# Mutating a minibinder against ATG12

The target is the ubiquitin-like protein ATG12.

Target sequence: MAETTEKTEVASPTSAEAGSFPQTSDQRKKIDVLLKGAGDAPIMKKKKWAVDPTKKVSWIIEFIRKYIKCEPHESLFLYVNQSFAPSPDQEMQNLYECFGSDGKLILHYCKTQAWG

Starting binder: SQEEIERIERKIRILREDLRYVQQMKKKFKGNPRERRFYERNEKFIEERIAKLEKQLRRLKAAQ

All structures and binding effects here were computed, and none was measured experimentally.

## Helix 2 along the target surface

The first mutant was F38D, in the binder's helix 2, where F38 rested against the target's Y79, A85 and Q113. The prediction was that it strongly disfavored complex formation. The aspartate reached Q113 and W115 but lost Y79 and A85, probably because a short, charged side chain cannot cover a surface suited to an aromatic ring.

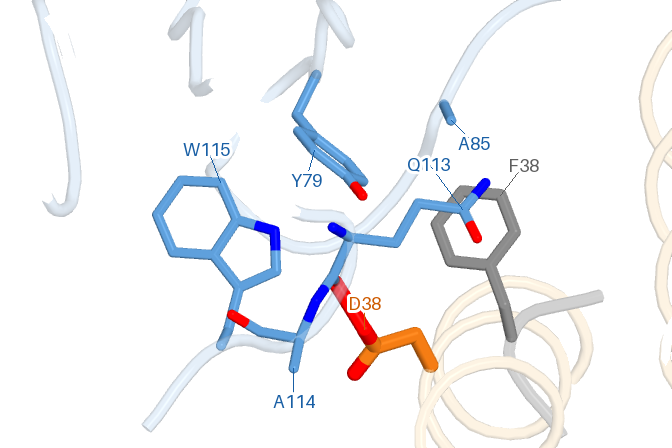
F38D near the target's Y79, A85, Q113 and W115, with the old side chain gray, the new one orange and target residues blue. The close-ups each come from a single predicted structure, whose polar contacts are dashed; the discussion ignores those that don't recur across predictions.

R49Y replaced a binder arginine that hydrogen-bonded to the backbone of the target's C98 and lay against F99. In the modelled complex, this change enhanced affinity, and the mutant became the reference (the best design so far). Tyrosine kept both interactions, and its stiffer, uncharged ring may be a better partner for F99.

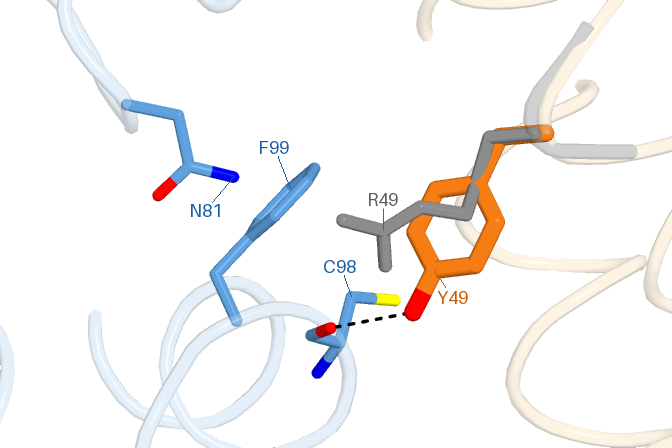
R49Y with the target's N81, C98 and F99.

N42S shortened a binder residue that touched the target's F84 and hydrogen-bonded to the A85 backbone. Weaker binding was computed, so N42 stayed. Serine bonded to the backbones of S83 and A85 but left F84, while the binder's E35 and F38 lost the target's Q113. The shorter side chain may have changed how the helix sat.

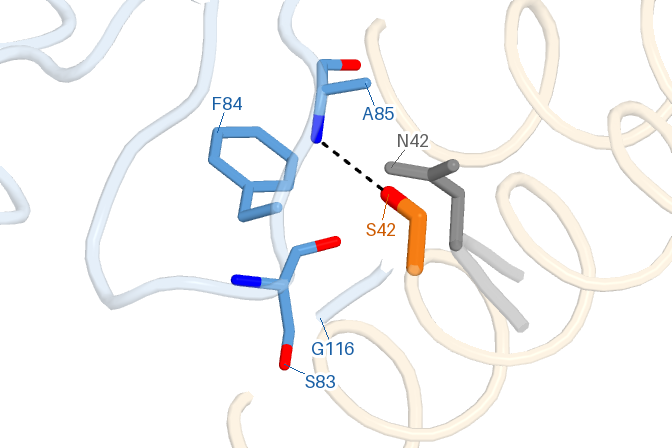
N42S with the target's S83, F84 and A85.

F38M put a flexible, nonpolar chain in place of the binder ring touching the target's Y79, A85, Q113 and G116. It was predicted to undermine the interaction and was dropped. Methionine retained only Q113, and the binder's E35 lost its hydrogen bond to that residue. Hydrophobicity alone apparently could not replace the ring's broad, flat shape.

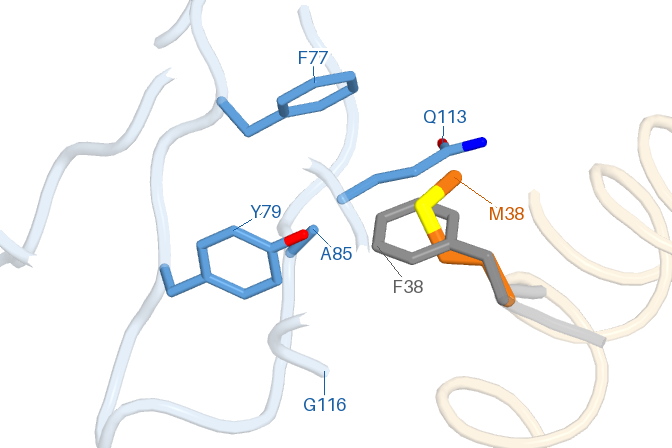
F38M with the target's Y79, A85, Q113 and G116.

## The end of helix 1

F29Y added a hydroxyl to a binder residue with no stable target contact. Predicted binding was essentially unchanged from the reference, which kept F29. The tyrosine also stayed clear of the target.

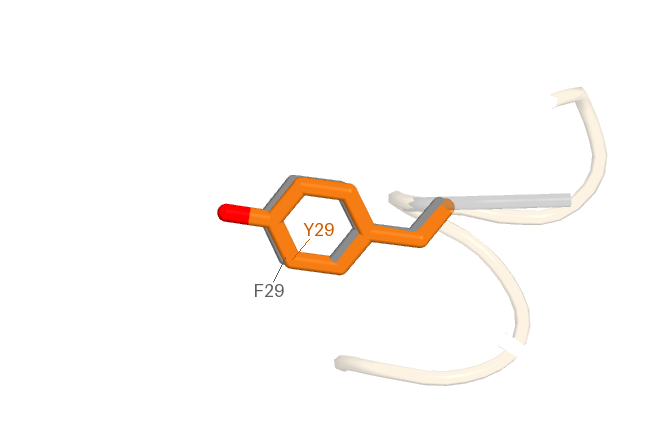
F29Y, with no target residue close enough to draw.

## Around the target's F84

F45Y modified the binder ring that sat against the target's S83, F84 and F99. Computed binding came out about equal to the reference, so F45 remained. Tyrosine preserved those contacts and added a hydrogen bond to the target's N81. That bond may only have repaid the cost of taking the hydroxyl out of water.

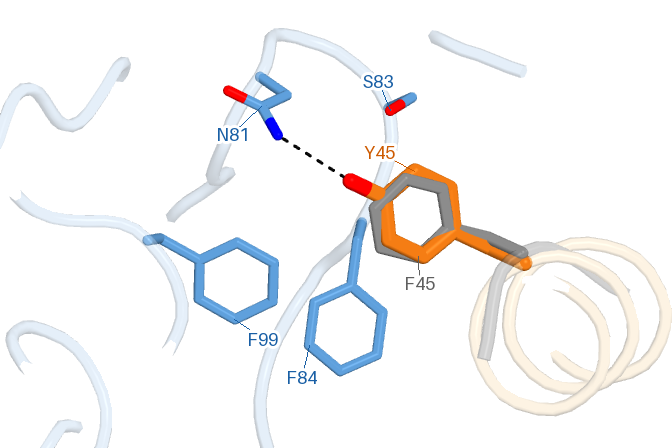
F45Y with the target's N81, S83, F84 and F99.

I46H swapped another binder residue touching the target's F84 for histidine. The model indicated that this heavily disfavored complex formation, and it was discarded. Histidine still met F84, but the binder's R10, K11 and I14 all lost the target's E97, including the R10 salt bridge. A polar ring probably fitted this hydrophobic spot poorly and shifted the binder, with new contacts elsewhere failing to compensate.

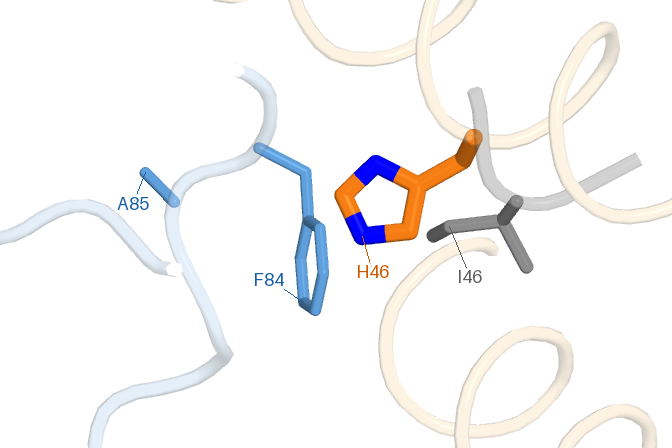
I46H with the target's F84 and A85.

## The target's E97 and Q113 regions

K11E reversed the charge of a helix 1 residue lying against the target's E97 and C98. Its predicted effect was a large reduction in affinity, and K11 was retained. No reliable bound arrangement emerged, so the new contacts are unknown. Repulsion from E97 is a plausible cause.

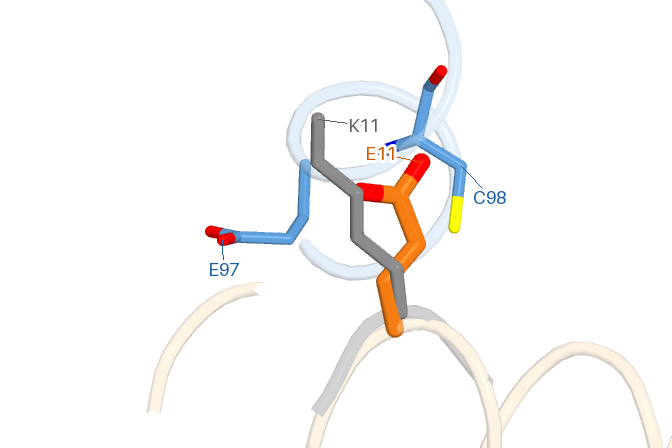
K11E laid onto the reference's pose, with the target's E97 and C98.

E35K made the opposite charge swap in the binder's helix 2, where E35 hydrogen-bonded to the target's Q113. The calculation gave weaker binding, leaving the reference in place. Lysine only grazed Q113, and the binder's R41 lost the target's G116. Unlike glutamate, lysine cannot accept a hydrogen bond, which may explain the loss.

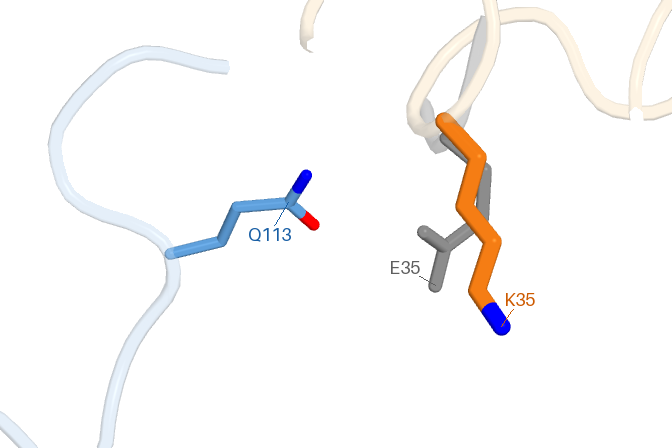
E35K with the target's Q113.

## Aliphatic side chains at the interface

I14L moved the branch point of a helix 1 side chain nestled against the target's N94, E97 and C98. The modelled interaction was severely undermined, so I14 stayed. Leucine kept N94 and C98, left E97, and reached Q90, L95 and F99. Meanwhile, the binder's L15 lost C98 and F99, and its E35 lost Q113. Leucine seems to have gained its contacts by displacing its neighbor.

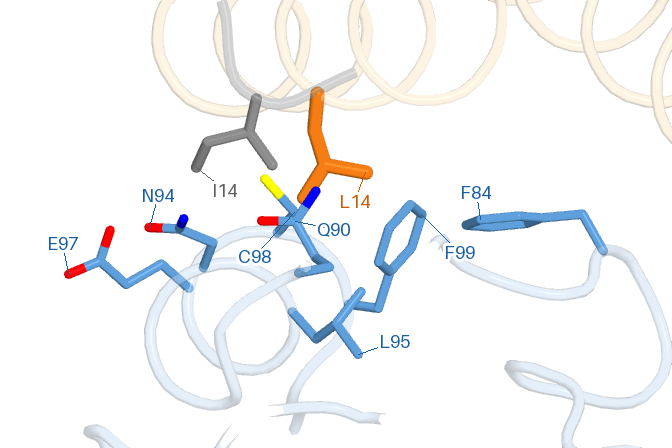
I14L with the target's Q90, N94, L95, E97, C98 and F99.

I46L made the same substitution in the binder's helix 2, against the target's F84. Carrying it, the binder improved in predicted binding and became the new reference, now with both R49Y and I46L. Leucine also touched F84, so the contacts do not explain the gain. It may fit the ring better, and it generally favors helices more than isoleucine does.

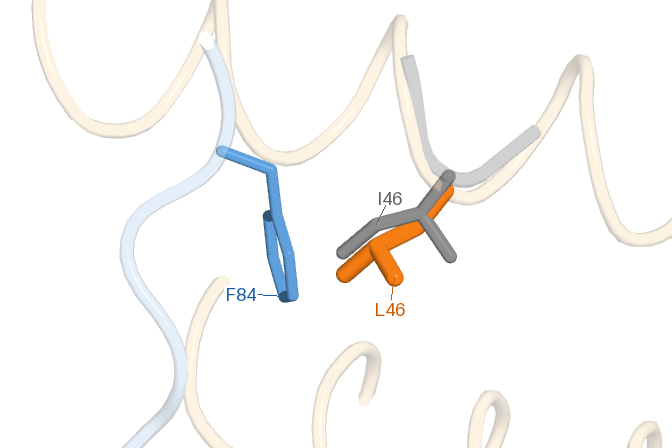
I46L with the target's F84.

F38M was then tried on this reference, where the binder's F38 touched the target's Y79, A85 and Q113. Computed binding came out weaker, and the mutation was again dropped. Methionine held only Q113 and the binder's E35 hydrogen bond disappeared as before, reinforcing the case for a ring here.

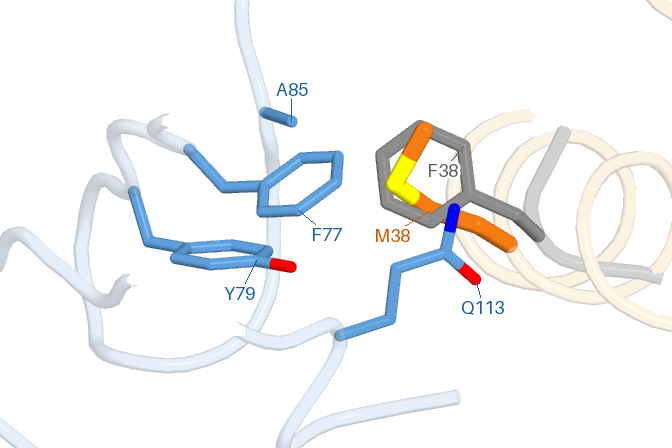
F38M with the target's F77, Y79, A85 and Q113.

## Around the binder's connecting loop

K28R exchanged one positive residue for another late in helix 1, where the lysine had no lasting target contact. It was predicted to leave complex formation about the same and was not kept. Arginine found no steady partner on the target either.

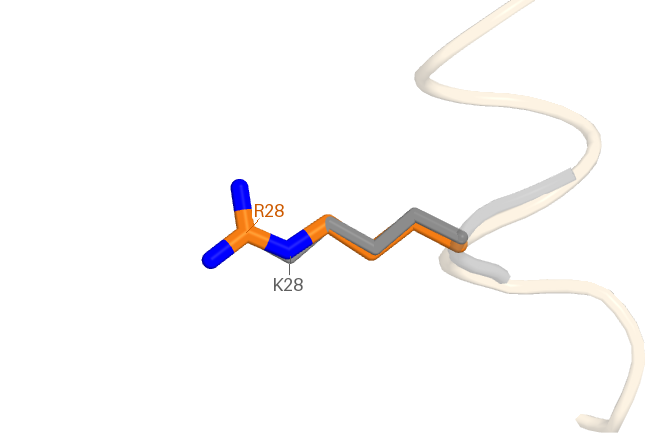
K28R, with no target residue in drawing range.

N32D put a negative charge in the binder's loop, replacing an asparagine that did not engage the target. The change was roughly neutral for modelled affinity, so N32 remained. The aspartate likewise formed no persistent target contact.

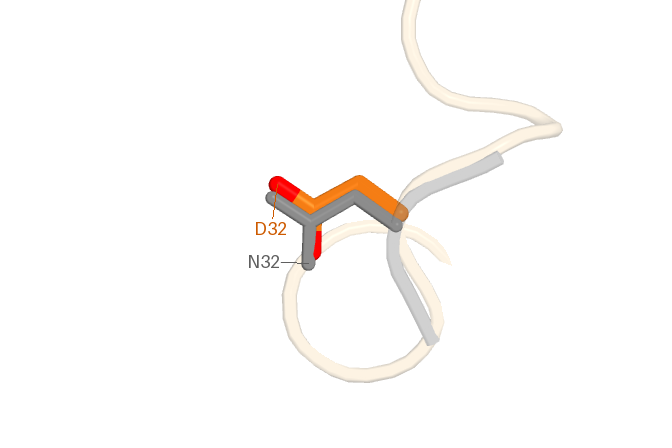
N32D, with no target residue near enough to show.

## Further along helix 2

N42S was retested on the current reference, whose N42 touched the target's F84 and bonded to the A85 backbone. The computed result was again weaker binding, and N42 stayed. This time serine kept both interactions, so local contacts do not explain the drop. Both N42S mutants lost the bond from the binder's E35 to the target's Q113, hinting that asparagine helps position the helix.

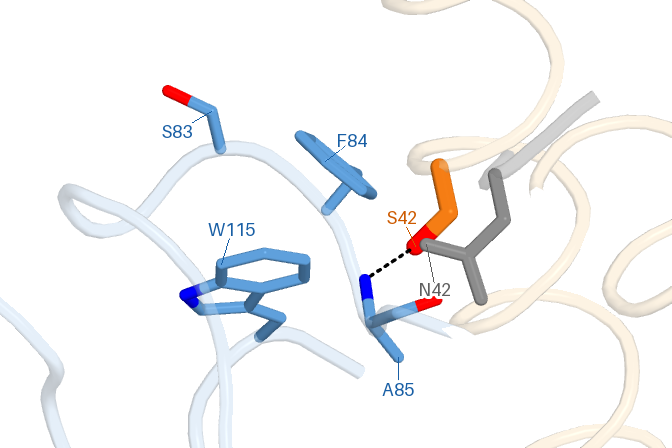
N42S with the target's S83, F84, A85 and W115.

Q56E charged a helix 2 position that had no consistent target contact. The predicted interaction was essentially undisturbed, and the reference stood. The glutamate, too, made no stable contact with ATG12.

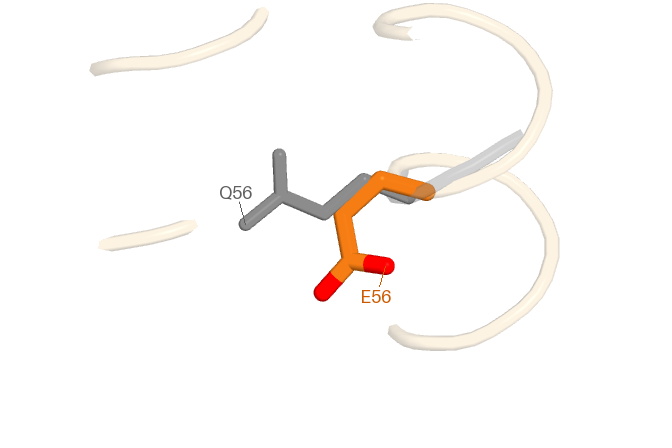
Q56E, with no target residue close enough to draw.

## What ATG12 wants from a binder

The best design carried R49Y and I46L. It had a confidently modelled interface and was predicted to bind better than the starting binder.

Final binder: SQEEIERIERKIRILREDLRYVQQMKKKFKGNPRERRFYERNEKFLEEYIAKLEKQLRRLKAAQ

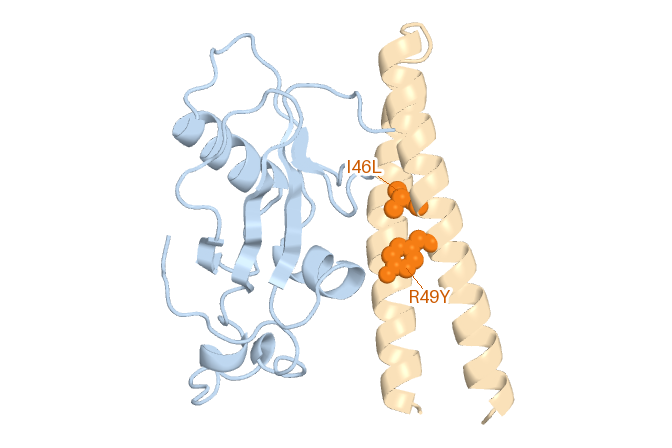
The final complex, with the target pale blue, the binder pale orange and the side chains that differ from the start as orange spheres.

The predictions favor hydrophobic side chains of the right shape over the target's F84 and F99. On the binder's helix 2, that means leucine at 46, tyrosine at 49, and phenylalanine or tyrosine at 45. They also favor phenylalanine at 38 against the target's Y79 and A85, asparagine at 42 for the A85 backbone, and glutamate at 35 for Q113.

On helix 1, they favor lysine at 11 beside the target's E97, and isoleucine at 14, which appears to leave L15 room to reach C98 and F99. The binder's R10 (a salt bridge to E97), D18 (hydrogen bonds to Q90 and the S87 backbone) and Y21 (against S87 and P88) also carry the modelled interface, though neither they nor L15 were mutated.

The predictions argue against charge reversal at binder positions 11 and 35, losing the ring at 38, serine at 42, histidine at 46 and leucine at 14. The mutations tried away from the target, at 28, 29, 32 and 56, made little computed difference.